# Side-chain replacements in a minibinder against a DJ-1/PfpI domain protein

Our target is a DJ-1/PfpI domain-containing protein from Hyphomicrobiales, or possibly one domain of it: MRILLMLIPDVEADIAAGTSMLRLELFAGAYYLFHDRGIEVVLASPAGGSPWMGPASPGRENADVAVLRFRKDGPSREELTDTIRLDQAYAEDFDGALCLGSPGSIWRQEHKSPAASLIADFLVAAKPVAIMPSGLDLMPHGTAEGLLISGDSARTPLLAAHALIGVLDGRENRAASNFNE

Our starting design is a minibinder of 69 residues: MRFILNNAKLIAEVVEVGDEVHLDVYEKPENASPVDIEGSERVFEKVYPPGSDAKLRAVLEARRVFKEV

Backbone model:
């Protein structure tokens, strides 16, 4: 099983407004949930390389086990500095995707968004995509064959990762019974 | 917290109401949006008591209901 993890940095307007949506504590939990289950994770960001990520919230997040683990995990920290570009990622290479970050950067019409295009490719290919936070008021209407999973809180990517795994496990069972053509 | 799962036919909402978690699944009309359930028929509902895994249980059950379609 192979998951694309799209990391969408905040735009300057969101940062200035104090509405940073891409934070380390939101990434780390989902990242390790996938890795600990033997799921291959590929990290991508719009420009590739090292995406901007807001600092972990100091109060509640100081006890976050995944954040503490990540800070000590040299190989995974190096992986996060070397993400692929979104225009180098193709939906046919993955079983599903998780998208974390700013909804405005994904959905705004005045911006061409590689993330929105790639999400549409996944859904057309009947592959599940989870998006956190959802930006549901900005999303285009209708979905193709694929399952769209979304939440209205930037603080629940772990729940989305669990849902994505659950859907993919069910899809694997159906594919095995159908003798894959 | 509100958590949405949807595809072409179904939309599920997982919502915290007080300390409970409510799962509602609707069958979409042809022109429904992902967040607009007006005119949709509710085809499944369940309430989960407070617990550390209540949200996850609701999400996994929504996926089970989706799989039946």
């Amino acid at each position: 099983m192979r998951i694309l993890l799209m990391l969408i940095p905040d735009v300057e307007a969101d940062i200035a407004a104090g509405t940073s949506m891409l934070r380390l504590e939101l990434f780390a939990g989902a990242y390790y949930l996938f890795h600990d289950r033997g799921i291959e994770v590929v990290l991508a960001s719009p420009a590739g390389g090292s995406p901007w990520m807001g600092p972990a919230s100091p109060g509640r997040e100081n006890a976050d086990v995944a954040v503490l683990r990540f800070r000590k995990d040299g190989p995974s920290r190096e992986e996060l500095t070397d993400t692929i570009r979104l225009d180098q990622a193709y939906a046919e290479d993955f079983d599903g995707a998780l998208c974390l970050g700013s909804p405005g950067s994904i959905w705004r019409q005045e911006h061409k968004s590689p993330a929105a295009s790639l999400i549409a490719d996944f859904l057309v290919a009947a592959k599940p995509v989870a998006i956190m936070p959802s930006g549901l008021d900005l999303m285009p209407h209708g979905t193709a064959e694929g399952l769209l999973i979304s939440g209205d809180s930037a603080r629940t990517p772990l729940l989305a990762a669990h849902a994505l795994i659950g859907v993919l496990d069910g899809r694997e069972n159906r594919a095995a019974s159908n003798f894959n053509e | 917290m509100r958590f949405i799962l949807n595809n072409a036919k179904l939309i599920a909402e997982v919502v915290e109401v007080g300390d409970e978690v409510h799962l509602d699944v609707y069958e979409k009309p042809e022109n429904a949006s992902p967040v607009d359930i007006e005119g949709s028929e509710r085809v499944f509902e369940k309430v989960y008591p407070p617990g550390s895994d209540a949200k996850l249980r609701a999400v996994l059950e929504a996926r089970r209901v989706f799989k039946e379609v």

Let's begin with the site. The binder's first strand pairs with the target through backbone hydrogen bonds to Leu148, Ser150 and Asp152, while its helix lies against a target helix, from Leu159 to Val167. Throughout, residues numbered above 100 belong to the target, and the others to the binder.

All structures and binding changes here come from a model's predictions, and none is measured. We compare each candidate with the baseline, the best design so far.

## Met1Arg and Arg63Lys

With Met1Arg and Arg63Lys, our first candidate is predicted to perform worse than the baseline. Originally, Met1 rests against target Thr156, while Arg63 touches Gly166 and Val167 and hydrogen-bonds to the Gly166 backbone. The model cannot place this candidate reliably, so we cannot say which contacts suffer, and we keep the starting design.

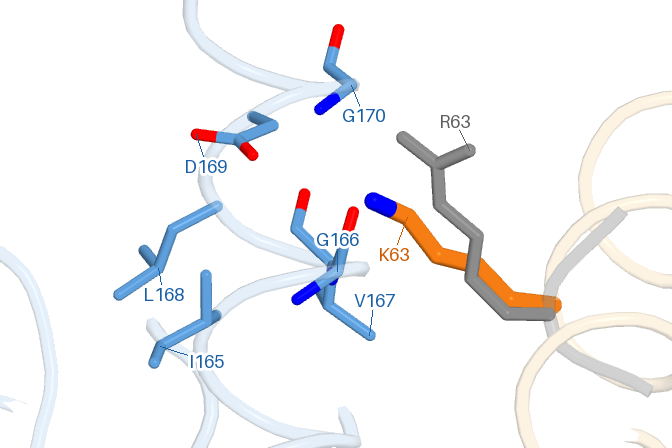
Arg63Lys overlaid on the earlier pose near target Gly166 and Val167, with the old side chain gray, the new one orange and target residues blue. Each close-up shows one of several predicted models, with close polar atoms joined by dashes; only those that persist from model to model count as bonds in the text.

## Lys67Val

Lys67Val seems to help predicted binding. On the binder's helix, lysine only grazes target Gly170 and Arg174. Valine settles against Val167 and Gly170, and its backbone hydrogen-bonds to Arg174, although Phe3 loses touch with Ala163. A compact nonpolar group plausibly suits the shallow surface around a glycine. We carry Val67 forward.

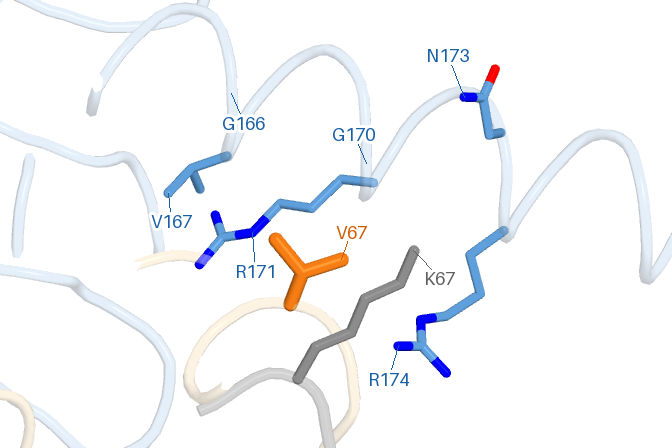
Lys67Val beside target Val167, Gly170 and Arg174.

## Phe3Trp

Phe3Trp is a large loss for computed binding. From the first strand, Phe3 reaches into a mostly hydrophobic pocket formed by target Met132, Ile149, Thr156, Leu159 and Ala160. Tryptophan's double ring may be too bulky for it, though we have no trustworthy model of the complex in which to check.

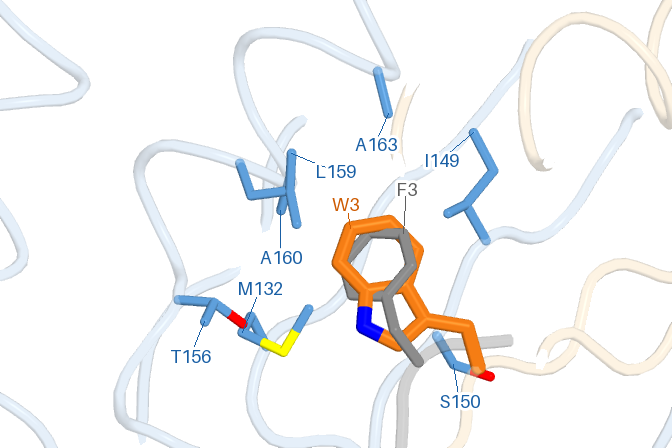
Phe3Trp among target Met132, Ile149, Thr156 and Leu159.

## Leu5Gln and Leu60His

Given Leu5Gln and Leu60His, the model expects diminished binding. On the strand, position 5 trades a hydrophobic contact with target Ile149 for contact with Glu145 and a hydrogen bond to its backbone. On the helix, Leu60 brushes His162, whereas histidine finds no lasting partner. The new bond may not repay the lost nonpolar contact, but either replacement could be responsible.

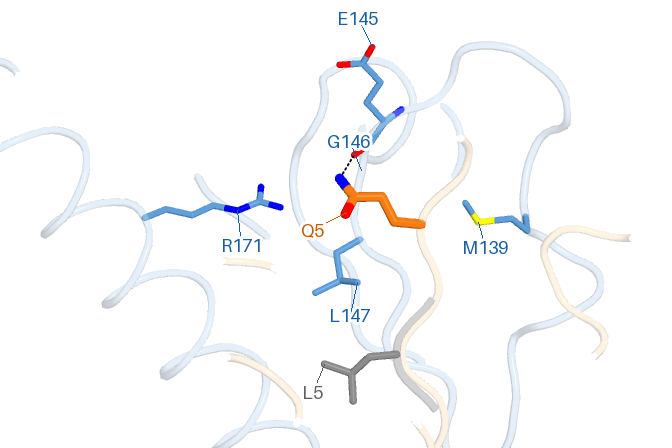
Leu5Gln near target Glu145 and Leu147, with the old binder overlaid on the new pose.

## Asn7Lys and Val59Thr

The candidate with Asn7Lys and Val59Thr performs far worse than the baseline in the prediction. Asn7, in a loop, skims target Ala144, Gly146 and Leu147, while Val59, on the helix, sits against Leu159 and Ala163. Threonine would bring a hydroxyl into that nonpolar patch, a possible cost, but the candidate's placement is uncertain and the lysine may matter too.

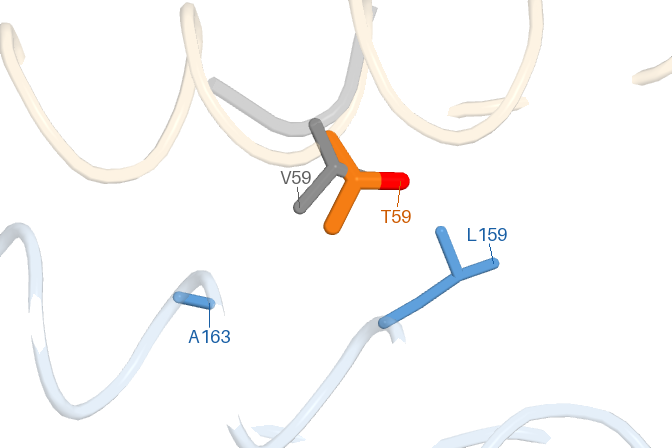
Val59Thr overlaid on the earlier pose beside target Leu159 and Ala163.

## Val35Asn and Lys55Ala

Together, Val35Asn and Lys55Ala appear to help modelled binding. Loop position 35 leaves target Leu136 and lightly meets Pro140 and His141. On the helix, alanine keeps lysine's contact with Leu159. Elsewhere, Met1 reaches Leu159, and binder Glu16 gains a salt bridge with Arg155. Perhaps removing a long, positive side chain lets those partners approach, though we cannot credit either replacement alone. Both enter the baseline.

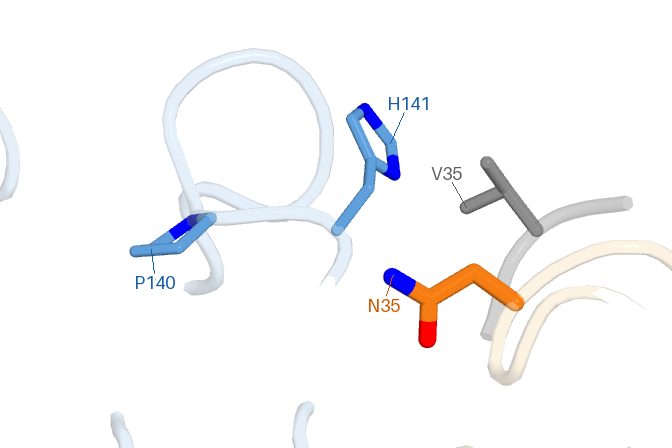
Val35Asn near target Pro140 and His141, with the old binder overlaid on the new pose.

## Arg2His

Arg2His is predicted to be roughly binding-neutral. This strand position hydrogen-bonds to target Asp152 through its backbone, which histidine does just as arginine does. Phe3 loses contact with Met132, and Pro34 with Gly142, at no evident cost. We keep Arg2.

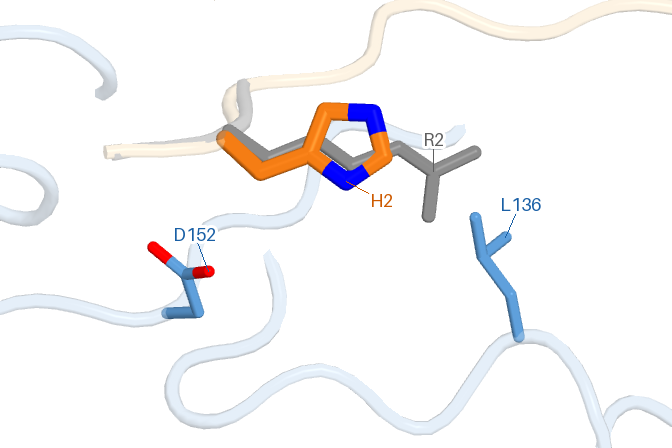
Arg2His beside target Leu136 and Asp152.

## Phe3Gly

With Phe3Gly, the model expects greatly diminished binding. Glycine offers nothing to fill the pocket between target Ile149 and Leu159, and its flexibility may also loosen the binder's strand. Both ideas are inferences, since no dependable bound arrangement emerges.

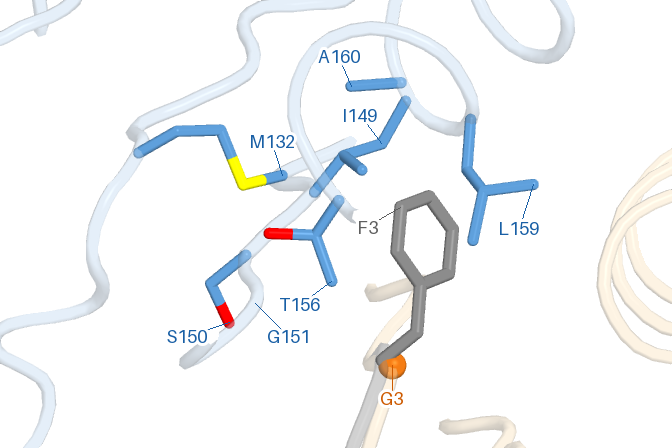
Phe3Gly overlaid on the earlier pose among target Met132, Ile149 and Leu159.

## Phe3Glu

The Phe3Glu candidate is computed to perform worse than the baseline. Glutamate retains contact with target Ile149, Thr156, Leu159 and Ala160, and even hydrogen-bonds to the Ala160 backbone, but it misses Met132. Taking a carboxyl group out of water is expensive, and this pocket probably offers too little in return.

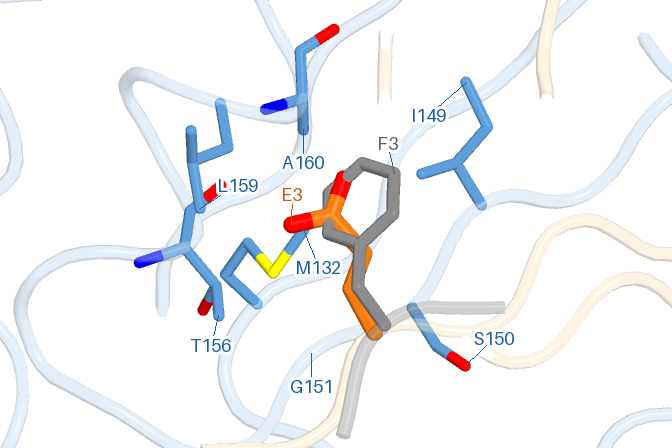
Phe3Glu among target Met132, Ile149, Thr156 and Ala160.

## Arg2Gln and Arg63Tyr

Arg2Gln with Arg63Tyr seems to hurt predicted binding badly. Glutamine preserves the backbone bonds to target Asp152 and also leans against it. Position 63 keeps Val167 but exchanges Ala163 and Gly166 for Leu147. Meanwhile, Val59 loses Leu159, and Leu60 moves from His162 to Gly166. This suggests that the bulky ring displaces the helix, although tyrosine is not tested alone.

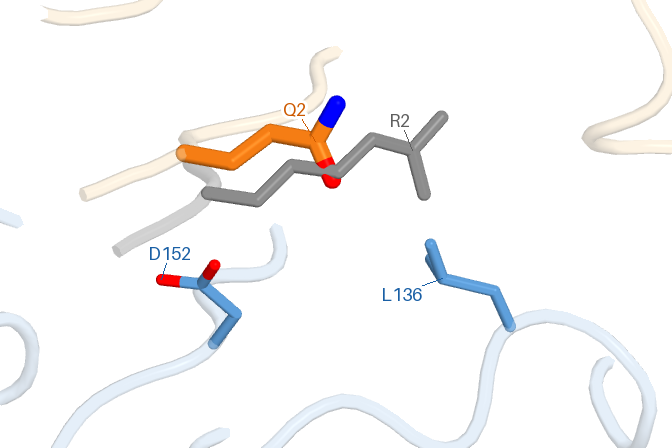
Arg2Gln beside target Leu136 and Asp152.

## Phe3Val and Asn35Glu

Combining Phe3Val and Asn35Glu is a loss for modelled binding. Of the pocket residues that phenylalanine touches, the shorter valine reaches only target Thr156. Glu35 meets Leu136 but comes close to Asp137, another negative charge, and neighboring Pro34 loses Gly142. An underfilled pocket and charge repulsion could both contribute.

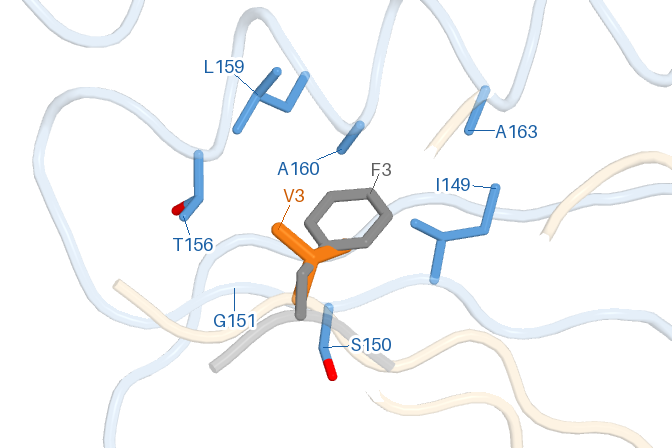
Phe3Val among target Ile149, Thr156 and Leu159.

## Ile4Leu

Given Ile4Leu, the model expects essentially unaltered binding. Both residues pair with target Ser150 through the backbone, so exchanging these similar side chains probably changes little that the target encounters. Ile4 stays.

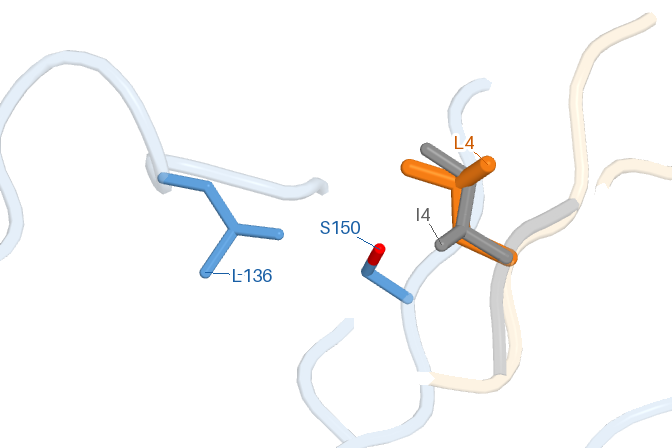
Ile4Leu beside target Leu136 and Ser150.

## Met1Asp

The Met1Asp candidate is predicted to perform far worse than the baseline. Methionine lies against target Thr156 and Leu159. Aspartate instead makes a hydrogen bond to Ser153 and a salt bridge with Arg155, while approaching the negative Asp152. On the binder's helix, Ala55 and Val59 lose Leu159, and Leu60 loses His162. Notice that attractive new polar contacts apparently cannot offset the repulsion and lost nonpolar packing.

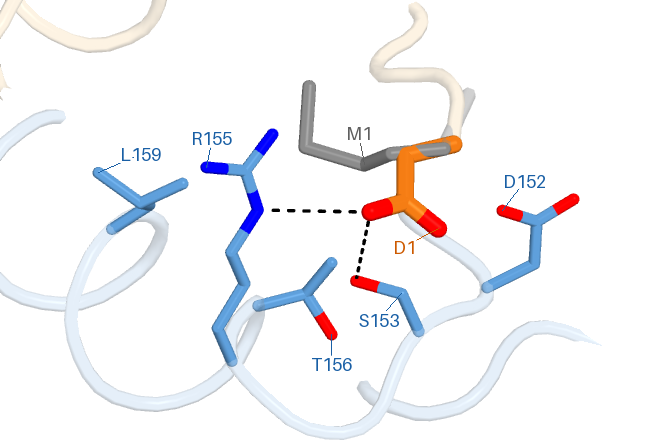
Met1Asp near target Asp152, Ser153, Arg155 and Leu159.

## Leu5Thr and Val67Tyr

Leu5Thr with Val67Tyr appears to hurt computed binding severely. In the baseline, Leu5 touches target Ile149, and Val67 lies against Gly170, Arg171 and Arg174. Threonine offers less hydrophobic reach, and tyrosine may crowd the helices, but the model is too unsure of the complex to settle either possibility.

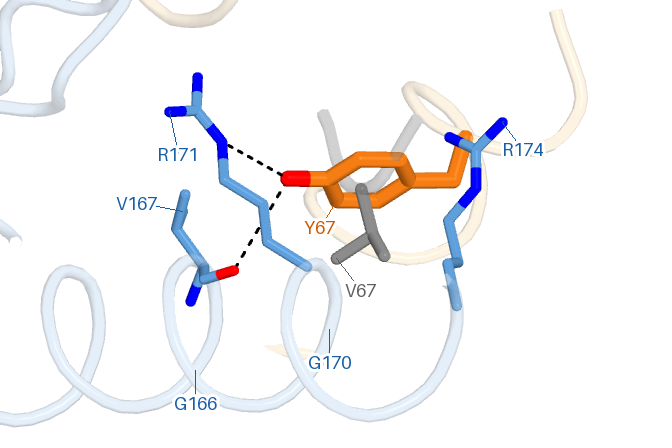
Val67Tyr near target Gly170, Arg171 and Arg174.

## Arg63Val

Arg63Val is a gain for predicted binding. Both side chains touch target Ala163, Gly166 and Val167, and in this baseline arginine already lacks its original hydrogen bond. Valine may cover the same nonpolar patch with less flexibility and no charge to accommodate. The contacts alone do not explain the gain, since Leu5 loses Ile149, Leu60 loses His162, and Phe66 loses a backbone hydrogen bond to Arg171. We carry Val63 forward.

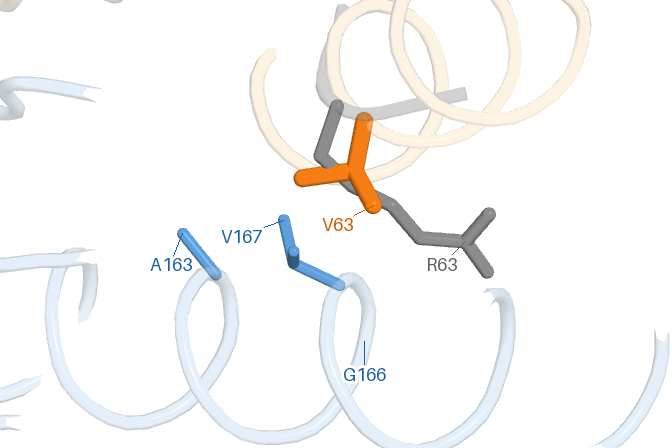
Arg63Val beside target Ala163, Gly166 and Val167.

## Pro34Val and Val59Arg

With Pro34Val and Val59Arg, the model expects much weaker binding. Loop position 34 moves from the fringe of target His141 and Gly142 onto Leu148. Asp36 gains a hydrogen bond to His141, and Leu5 and Val67 regain Ile149 and Val167, respectively. However, position 59 keeps Leu159 but loses Ala163, Ala55 loses Leu159, and Leu56 loses both Leu159 and His162. Arginine may pry the helices apart, though removing the proline could also matter.

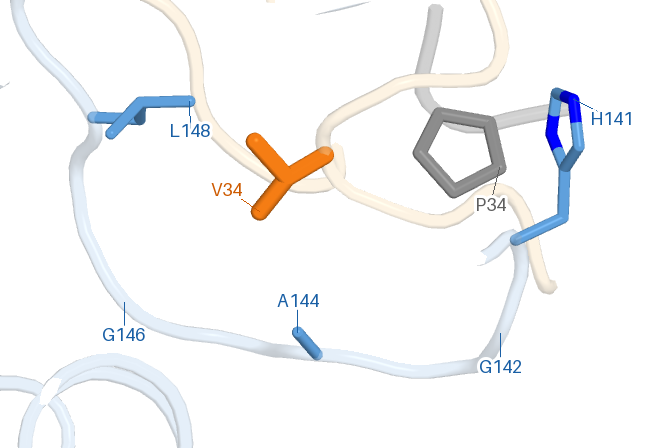
Pro34Val near target His141, Gly142 and Leu148.

## Arg2Asp and Phe3Glu

The candidate with Arg2Asp and Phe3Glu is computed to perform far worse than the baseline. Arg2 normally pairs with target Asp152 while Phe3 fills the pocket, but this candidate cannot be positioned with confidence. We have seen Glu3 disfavored alone on an earlier baseline, and Asp2 might add repulsion from Asp152.

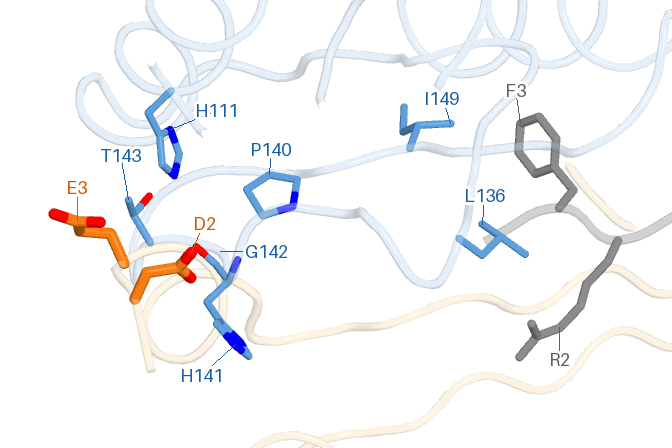
Phe3Glu and Arg2Asp overlaid on the earlier pose, with target Leu136, His141 and Ile149 among the residues drawn.

## Arg2Asn

Arg2Asn seems not to matter for predicted binding. The backbone bonds to target Asp152 persist, as they do with histidine. Binder Ala8 adds a backbone pairing with Ala144 without clear benefit, and the baseline stands.

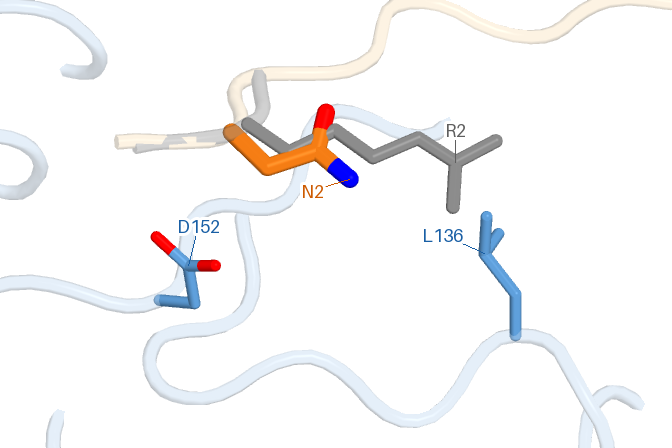
Arg2Asn beside target Leu136 and Asp152.

## Val35Asn, Lys55Ala, Arg63Val and Lys67Val

Our best design overall carries these four replacements and is predicted to bind far better than the start, with a confidently modelled interface.

Here is its sequence: MRFILNNAKLIAEVVEVGDEVHLDVYEKPENASPNDIEGSERVFEKVYPPGSDAALRAVLEAVRVFVEV

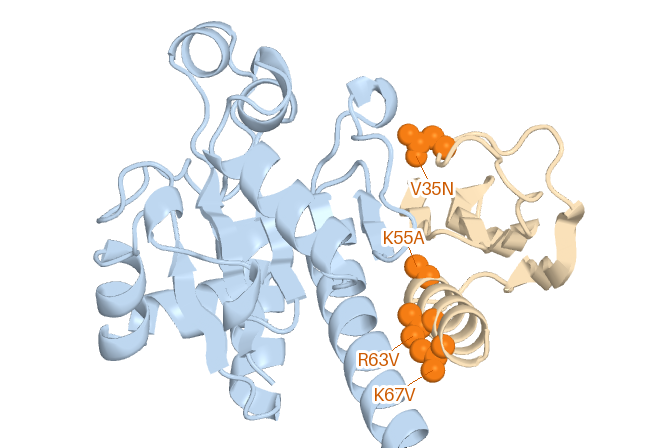
The whole final complex, with the target pale blue, the binder pale orange and the side chains that differ from the start as orange spheres.

So what does this target want? The predictions favor a strand whose backbone at positions 2, 4 and 6 pairs with target Asp152, Ser150 and Leu148. Side chains have some freedom here, with histidine or asparagine tolerated at 2 and leucine at 4. Position 3 favors phenylalanine in the hydrophobic pocket over every alternative tried, and position 1 favors methionine against Thr156 and Leu159.

Along the binder's helix, the predictions favor compact nonpolar side chains: valine at 59, 63 and 67, following the target helix from Leu159 to Gly170, supported by Leu56 and by Phe66 against Leu147. The evidence is most direct at 63 and 67. Ala55 and Asn35 are favored as a pair, accompanied by the salt bridge from Glu16 to target Arg155.

The predictions argue against emptying, overfilling or charging the Phe3 pocket, and against aspartate at position 1. Less certainly, because those replacements come in pairs, they also disfavor polar residues at 5 and 59 and tyrosine at 63 or 67.